Engineer: Which surface of the target does this antibody Fv cover? The target is a DUF2314 domain-containing protein from Rubritalea, possibly just one domain of it.

Target: MSEEEKYPYATLENDGYELDLIEAENRQKQGFLEEPIPADDERFAVEEGDIVKLVFHYAKPFKVEGKSHSLEHMWAVVTNTDDGIIVGYLDNQPQYTKLLTPGQEINFHPEHIIAIWRGE

Starting design: VH: DVQLVESGGGLVQPGGSRKLSCAASGFTFSSADMHWVRQAPEMGLEWVAYISSSGKKKYYGDTVKGRFTISRDNPKNTLFLQMTSLRSEDTAMYYCARDGVEGGVHLGGMDYWGQGTSVTVSS VL: NIMLTQSPSSLAVSAGERVTMSCKSTQSRKSSPNADNYLAWYQQKPGQSPKLLIYWVSYRYSGVPDRFTGSGSGTDFTLTINSVQPEDLAVYYCHQRGNPSTFGGGTKLEIK

Predicted starting complex, target first:
């Protein structure tokens, strides 16, 4: 890569999806989330093997049973946090896109995380 | 071409020790999670151990936990299995296998396997 | 302890027939919301190392013929061979990747 800084995350234009921050923040303010978004000290402390939930926003809505869907909440398994960019792989079968598959590597930032899996 | 080559097997007495090696080539070893899997003569597959690409996470099958240690030397592209307190039931062909990644997709399955190295535990 | 039980332990069919084999776990995994779906199938021909056929329940690995299909969810999984070929003579293993990982006992497929 060049020495110029490159944007490390998916974009609607280049990838057909992006990770969403605005919907999660709006829902938390309005009380829609069943669980609050984890505090920054938790989101910035995730490690290899942790499982986190992200919000995927799609450029093209997908219709299922007559309803359009452009957002999807999916889990990812963290594999690397060393460079300030979290790399994980998708821990879900996407329901509303063909752009992603289970195991797909995803780059994200701690602020994209809306939940951390606690196990049980 | 992805290649995994196991070595270090042979005949060992009960209670003995042995260190197996797996030489990897044809892929970025330091980015791949790795496994050991064994197969006793005329028997099925038994998962033995796992190590993450960084070496920070290690997991073992119940039958070997406490006796076997998985490790890796990423600069030398080598996976290891240190076996101690060997028993007759440890007699098997030992395979190393790569946790599969294809085109940036983690498969959740072992996509390349070595040919195995045989360990026989007998007095 | 999670165990995978494969059935039948062996079967024999004529070439061209459809074969179905089962893999059942004793309980769901709780390491992630979809941990049960890290289910793979392997083919081991006589004298050879295992080869990956199916991963994530139903995804074919590169180069695997279309006649192999995987399905299932939760604790019940199936491998189907729609039209068995002579070269499919092998033992088939299911495997659930986790901490720890577990293999099933295998299903031996013979061609009459």
């Amino acid at each position: 890569m060049s020495e110029e800084e490159k944007y490390p995350y998916a974009t609607l234009e280049n990838d057909g999806y992006e990770l969403d921050l605005i919907e999660a923040e709006n829902r938390q303010k309005q009380g829609f989330l069943e669980e609050p978004i984890p505090a920054d000290d938790e989101r910035f402390a995730v490690e290899e093997g942790d499982i986190v939930k992200l919000v995927f926003h799609y450029a093209k809505p997908f219709k299922v049973e007559g309803k359009s869907h452009s957002l999807e909440h999916m889990w990812a398994v963290v594999t690397n946090t060393d460079d300030g960019i979290i790399v994980g792989y998708l821990d879900n079968q996407p329901q509303y896109t063909k752009l992603l598959t289970p195991g797909q590597e995803i780059n994200f930032h701690p602020e994209h995380i809306i939940a951390i899996w606690r196990g049980e | 071409d992805v290649q995994l080559v196991e070595s270090g097997g042979g005949l060992v007495q009960p209670g003995g020790s042995r260190k197996l090696s797996c030489a990897a080539s044809g892929f970025t070893f330091s980015s791949a999670d790795m496994h050991w899997v064994r197969q006793a003569p005329e028997m099925g597959l038994e998962w033995v151990a796992y190590i993450s690409s960084s070496g920070k996470k290690k997991y073992y099958g119940d039958t070997v936990k406490g006796r076997f240690t998985i490790s890796r030397d990423n600069p030398k592209n080598t996976l290891f299995l240190q076996m101690t307190s060997l028993r007759s039931e440890d007699t098997a062909m030992y395979y190393c296998a790569r946790d599969g990644v294809e085109g940036g997709v983690h498969l959740g399955g072992m996509d390349y396997w070595g040919q195995g190295t045989s360990v026989t535990v007998s007095s | 302890n999670i165990m995978l039980t494969q059935s039948p332990s062996s079967l024999a069919v004529s070439a061209g027939e459809r074969v179905t084999m089962s893999c059942k776990s004793t309980q769901s995994r709780k390491s992630s919301p979809n941990a049960d779906n890290y289910l793979a199938w392997y083919q081991q021909k006589p004298g050879q190392s295992p080869k990956l056929l199916i991963y994530w329940v139903s995804y074919r690995y590169s180069g695997v013929p279309d006649r192999f299909t995987g399905s299932g969810s939760g604790t019940d999984f199936t491998l189907t061979i729609n039209s068995v070929q002579p070269e499919d003579l092998a033992v088939y293993y299911c495997h659930q990747r986790g901490n720890p990982s577990t293999f099933g006992g295998g299903t031996k497929l013979e061609i009459k």

Analyst: It covers several strands and their adjoining loops. Numbering sequentially along each chain, heavy CDR-H3 lies against target Y89 and G103 to E105, and CDR-H2 meets target E48. The light chain reaches target I51, W75, W117, P102 and the stretch from Y89 to Q93. All structures and outcomes here are computed by structure prediction, and none is measured in an assay.

Engineer: The first step combines light K30L, Y38F and Y59P. What do the original residues touch?

Analyst: K30 grazes target W117, G119 and E120. Y38 rests on target Y89 and D91, hydrogen bonding to D91, while Y59 bonds to target Q93 and contacts P102. Predicted affinity decreases sharply, and no reliable pose emerges. Losing both tyrosine hydroxyls may matter, but the three effects can't be separated. The start remains the working design.

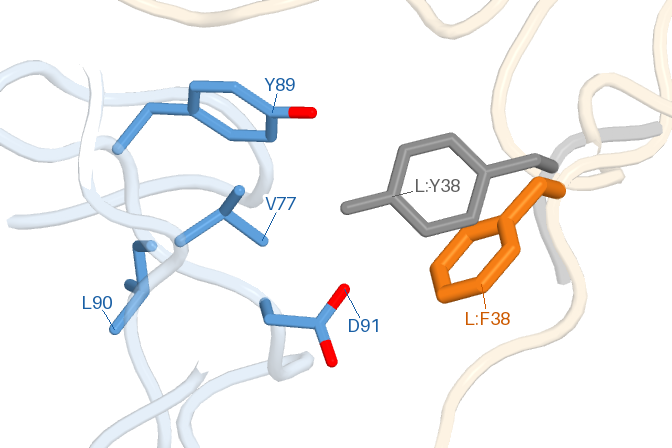
Light Y38F, laid onto the earlier pose near target Y89 and D91, with the old side chain gray, the new one orange and target residues blue. Dashes in these pictures mark polar contacts in a single prediction; the description keeps to bonds found in a majority of the models.

Engineer: What about light G98D, in CDR-L3?

Analyst: G98 has no stable contact with the target. The variant ranks higher and becomes the working design. The aspartate makes no lasting contact either, and light S31 loses its backbone hydrogen bond to target W117, so the contacts don't explain the gain.

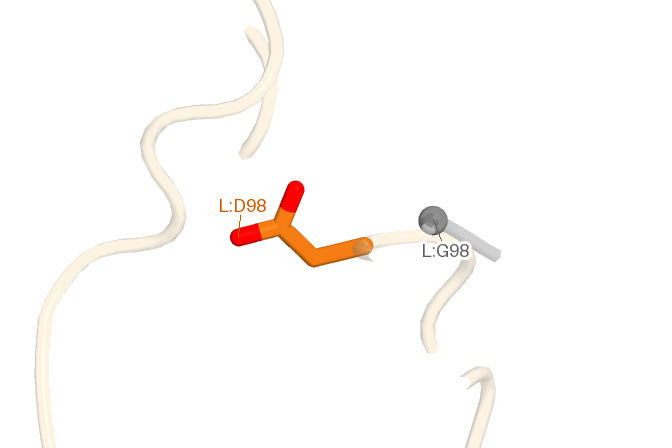
Light G98D, with no target residue near enough to draw.

Engineer: Next come heavy S54D, heavy V105T and light S32T together.

Analyst: Heavy S54 hydrogen bonds to target E48, heavy V105 lies against target T101, G103 and Q104, and light S32 bonds to target D91. The modelled interaction gets much weaker. Light T32 keeps its bond and heavy T105 loses only T101, but heavy D54 puts a negative charge beside E48. Repulsion is a plausible cause, though it isn't tested alone.

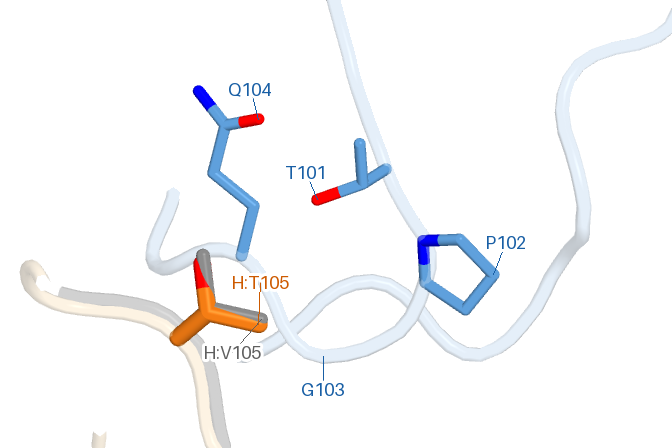
Heavy V105T beside target T101, G103 and Q104.

Engineer: And heavy H106Y on its own?

Analyst: H106 sits against target Y89, G103 and E105, with a backbone hydrogen bond to G103 and another hydrogen bond to E105. The substitution is predicted to weaken binding. Tyrosine retains Y89 and G103 but loses E105, which suggests that the smaller histidine ring is better placed to donate to that carboxylate.

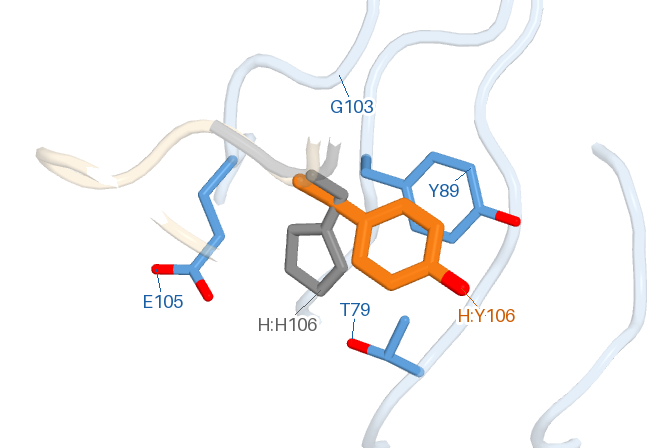
Heavy H106Y among target Y89, G103 and E105.

Engineer: How does heavy G104S fare?

Analyst: G104 makes a backbone-to-backbone hydrogen bond with target E105. Predicted affinity is essentially unchanged, so the working design keeps glycine. Serine preserves that bond, touches E105 and adds a bond to target Q104, while heavy V105 loses target T101. The gains and the loss may cancel.

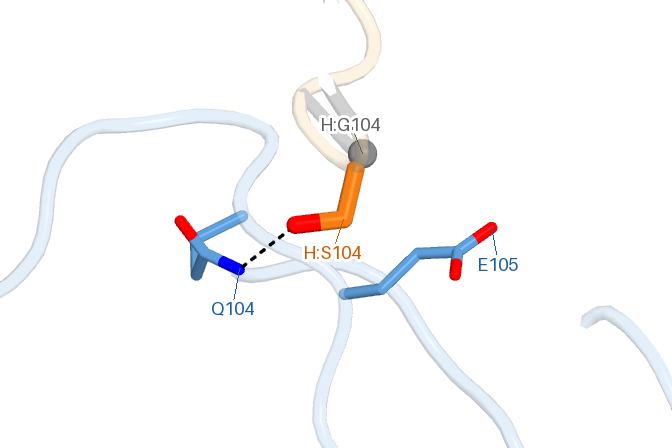
Heavy G104S next to target Q104 and E105.

Engineer: What happens with light S32R?

Analyst: S32 hydrogen bonds to target D91. This variant ranks far lower, even though the arginine forms a salt bridge with D91. Perhaps the long side chain is hard to accommodate where a serine fits. Complementary charge alone is evidently not enough.

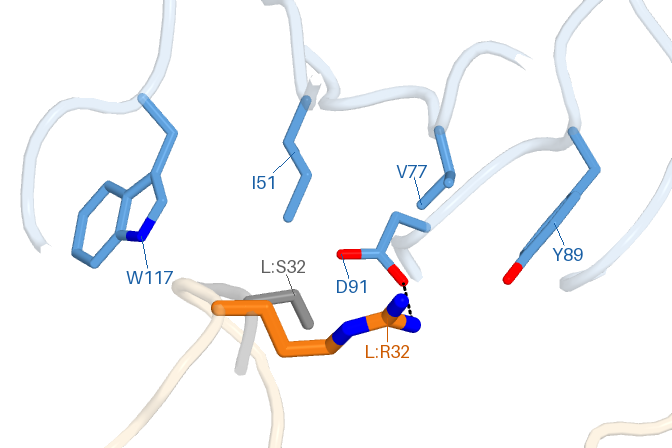
Light S32R with target I51, Y89, D91 and W117.

Engineer: Then heavy V105L?

Analyst: V105 contacts target T101, G103 and Q104. Leucine is predicted to weaken binding greatly. It keeps G103 and Q104 but loses T101. Valine is compact and branches next to the backbone, which may suit the shape of the loop here.

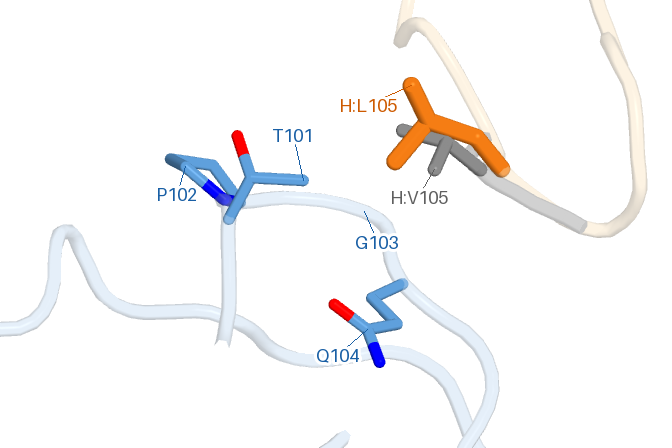
Heavy V105L against target T101 through Q104.

Engineer: What does light K30A do?

Analyst: K30 only brushes target W117. Predicted affinity decreases steeply. Alanine has no persistent contact, light S32 loses its bond to target D91, and heavy V105 loses target Q104. The lysine may support the CDR-L1 conformation, or offer a helpful charge near an acidic target.

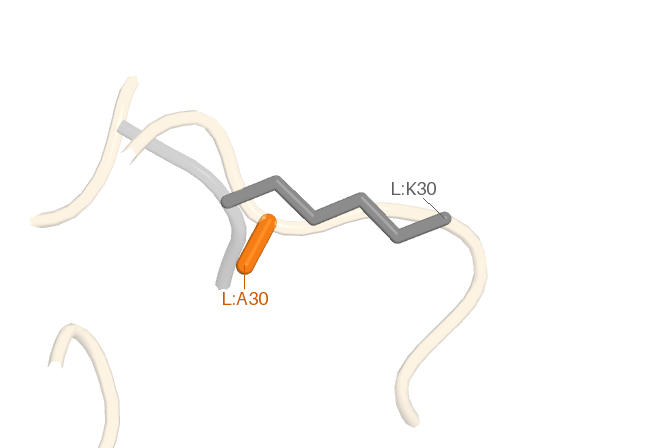
Light K30A, with no target residue close enough to show.

Engineer: And heavy G108L, in CDR-H3?

Analyst: G108 makes no consistent contact with the target. The modelled interaction gets stronger, and this becomes the working design, alongside light G98D. Leucine settles against target Y89. Light W56 also gains Y89 while losing target N92, light Y38 leaves Y89, and light N34 adds contacts with target D91. Covering the aromatic ring with a hydrophobic side chain probably helps.

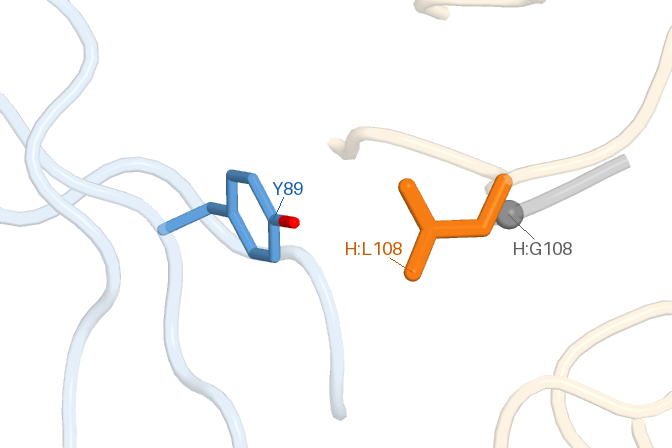
Heavy G108L beside target Y89.

Engineer: On that background, how about heavy V105R?

Analyst: V105 still lies on target T101, G103 and Q104. The variant ranks lower. Arginine hydrogen bonds to T101 and touches Q104, but loses G103. Light N34 also drops a backbone bond to target D91, and light W56 leaves target Y89. The new bond seemingly can't make up for a poorer fit.

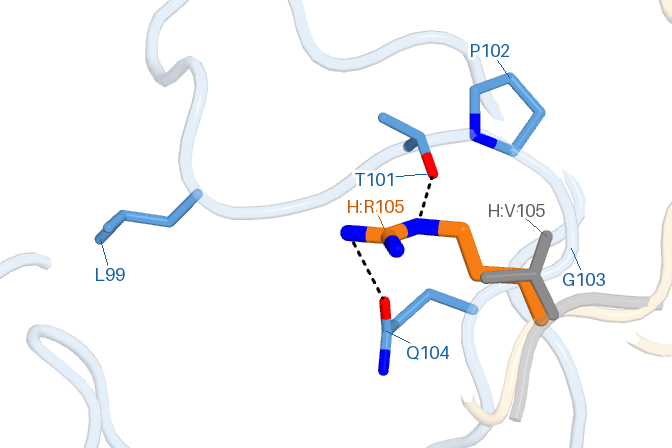
Heavy V105R near target T101, G103 and Q104.

Engineer: What about heavy V105L again, now with heavy L108 present?

Analyst: It replaces the same valine on target T101, G103 and Q104. Predicted affinity decreases, by less than it did before. Leucine keeps all three contacts this time, so losing T101 can't be the whole explanation. Its neighbors shift: heavy G104 loses its backbone bond to target E105, heavy H106 stops pressing on G103, and heavy L108 leaves target Y89. Despite new contacts from heavy H106 and L107, the extra bulk appears to disturb the loop.

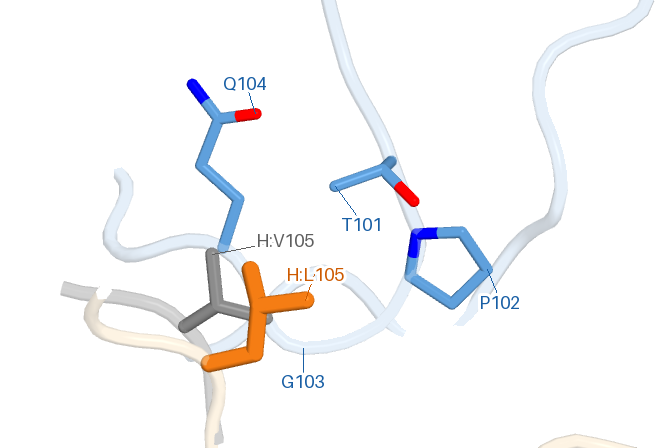
Heavy V105L alongside target T101 through Q104.

Engineer: The next step joins heavy S52W, heavy L108M and light P33Y.

Analyst: Heavy S52 is just within reach of target E48, heavy L108 covers target Y89, and light P33 nestles against target I51, W75 and W117. The combination ranks far lower and yields no trustworthy pose. Two large aromatics replacing small residues could crowd the interface, but no single substitution can be blamed.

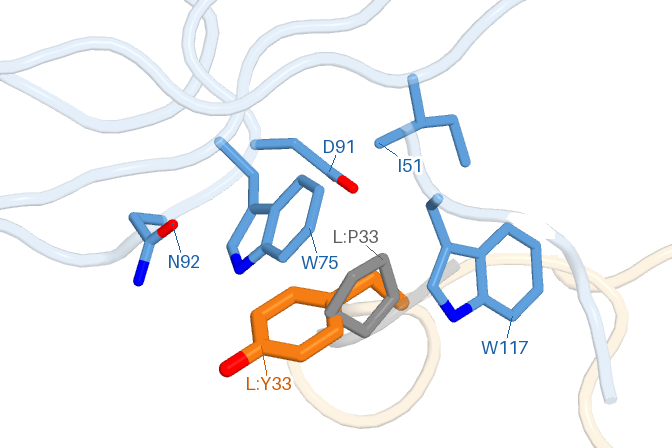
Light P33Y with target I51, W75 and W117.

Engineer: Now light S31T, Y38R and N99R?

Analyst: S31 skims target I51 and W117, Y38 contacts and hydrogen bonds to target D91, and N99 has no regular partner. Together they are predicted to strengthen binding, and all three enter the working design. T31 makes a backbone hydrogen bond to W117, R38 forms a salt bridge with D91, and R99 bonds to the backbone of target G49. Light S32 and N34 each give up a bond to D91. Added positive charge may suit this acidic surface, though the credit belongs to the group.

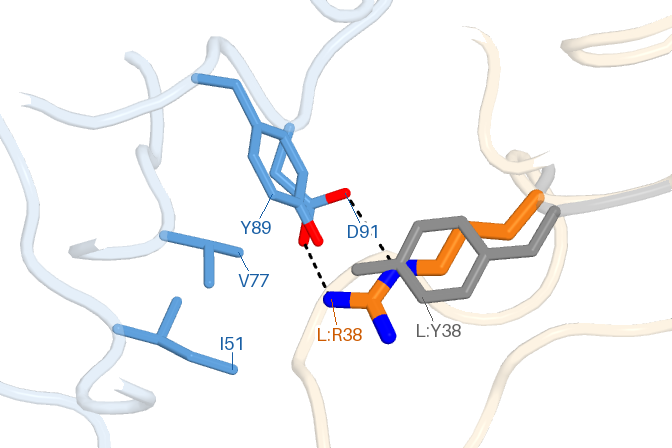
Light Y38R near target Y89 and D91.

Engineer: What follows from heavy S52L, heavy V105A and light P33L?

Analyst: Here heavy S52 hydrogen bonds to target E48, heavy V105 touches target G103 and Q104, and light P33 rests on target I51, W75 and W117. The modelled interaction gets far weaker. Heavy L52 contacts E48 and G49 without the bond, heavy A105 keeps only G103, and light L33 leaves its hydrophobic patch, merely grazing target N92. Heavy G104 and H106 lose their bonds to target E105. The binder seems to shift, for which any of the three could be responsible.

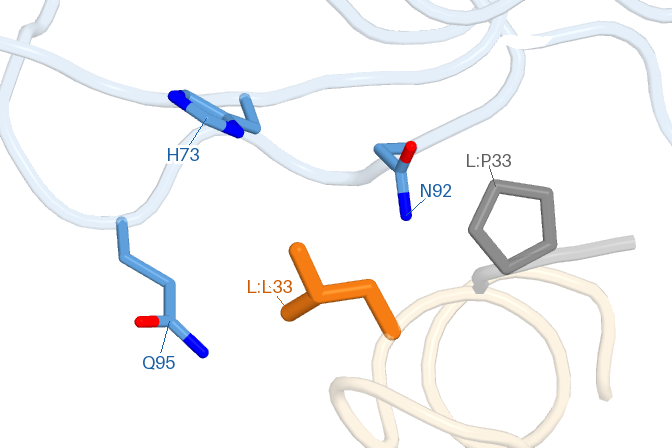
Light P33L, with the old binder laid onto the new pose, near target H73, N92 and Q95.

Engineer: And heavy H106I and L108F with light T31S?

Analyst: Heavy H106 bonds to target G103 and E105, both it and heavy L108 contact target Y89, and light T31 has its backbone bond to target W117. Predicted affinity decreases heavily, with no dependable pose. Isoleucine's side chain can't hydrogen bond to E105, which fits the earlier tyrosine result, but the other substitutions may contribute.

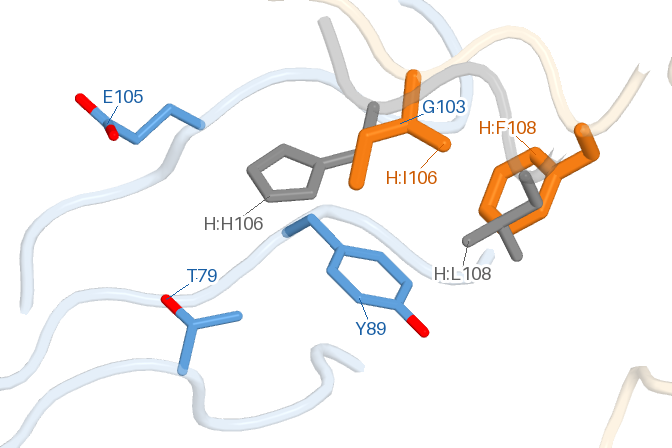
Heavy H106I and L108F with target Y89, G103 and E105.

Engineer: What about light R38L alone?

Analyst: R38 forms the salt bridge with target D91. The variant ranks lower, so arginine stays. Leucine scarcely reaches D91, light N34 stops pressing against it, and light W56 loses contacts with target Y89 and Q93. This supports a role for the salt bridge, though it doesn't show that arginine alone beats the original tyrosine.

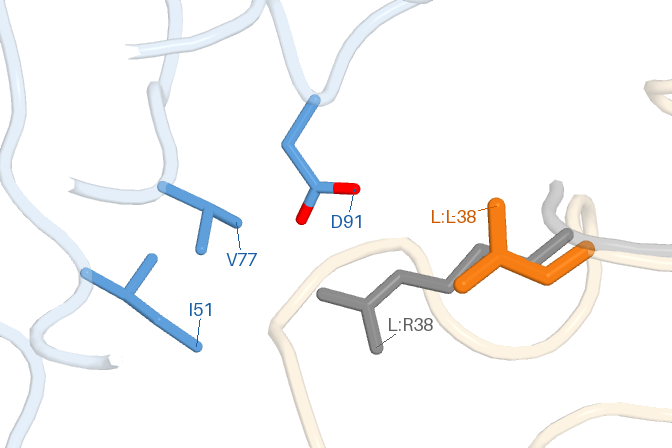
Light R38L near target I51, V77 and D91.

Engineer: Which design is best overall?

Analyst: The one carrying heavy G108L and light S31T, Y38R, G98D and N99R. It ranks far higher than the start, and its interface is predicted with confidence.

Final design: VH: DVQLVESGGGLVQPGGSRKLSCAASGFTFSSADMHWVRQAPEMGLEWVAYISSSGKKKYYGDTVKGRFTISRDNPKNTLFLQMTSLRSEDTAMYYCARDGVEGGVHLLGMDYWGQGTSVTVSS VL: NIMLTQSPSSLAVSAGERVTMSCKSTQSRKTSPNADNRLAWYQQKPGQSPKLLIYWVSYRYSGVPDRFTGSGSGTDFTLTINSVQPEDLAVYYCHQRDRPSTFGGGTKLEIK

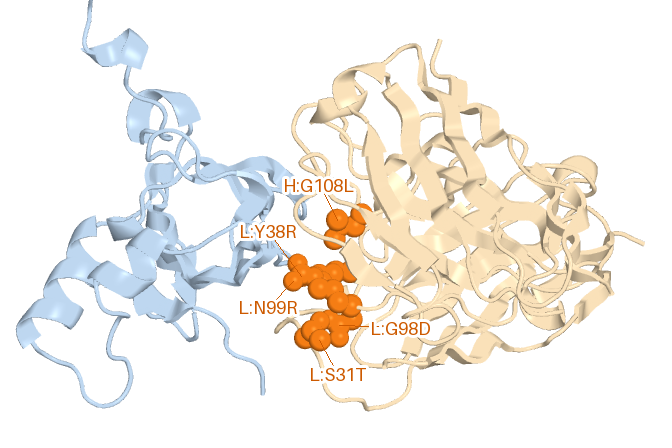
The whole final complex, with the target pale blue, the binder pale orange and side chains that differ from the start as orange spheres.

Engineer: So what does this target want from a binder?

Analyst: The predictions favor a CDR-H3 that makes backbone bonds with target G103 and E105, with a small residue at heavy 104, valine at heavy 105, histidine at heavy 106 and leucine at heavy 108 covering target Y89. The acidic residues suit well-placed hydrogen bond donors: heavy S52 and S54 for target E48, and light R38 for target D91.

The best design also keeps light P33 on target I51, W75 and W117, light W56 across target Y89, D91 and P102, and light T31 and R99 bonding to target W117 and G49. Light K30 and D98 are favored despite little or no direct contact.

The predictions argue against longer side chains at heavy 105, arginine at light 32, and giving up the bonds from heavy 106 or light 38 to the target's carboxylates. More tentatively, since these appear only in combinations, they disfavor negative charge beside target E48 and bulky residues at heavy 52 or light 33.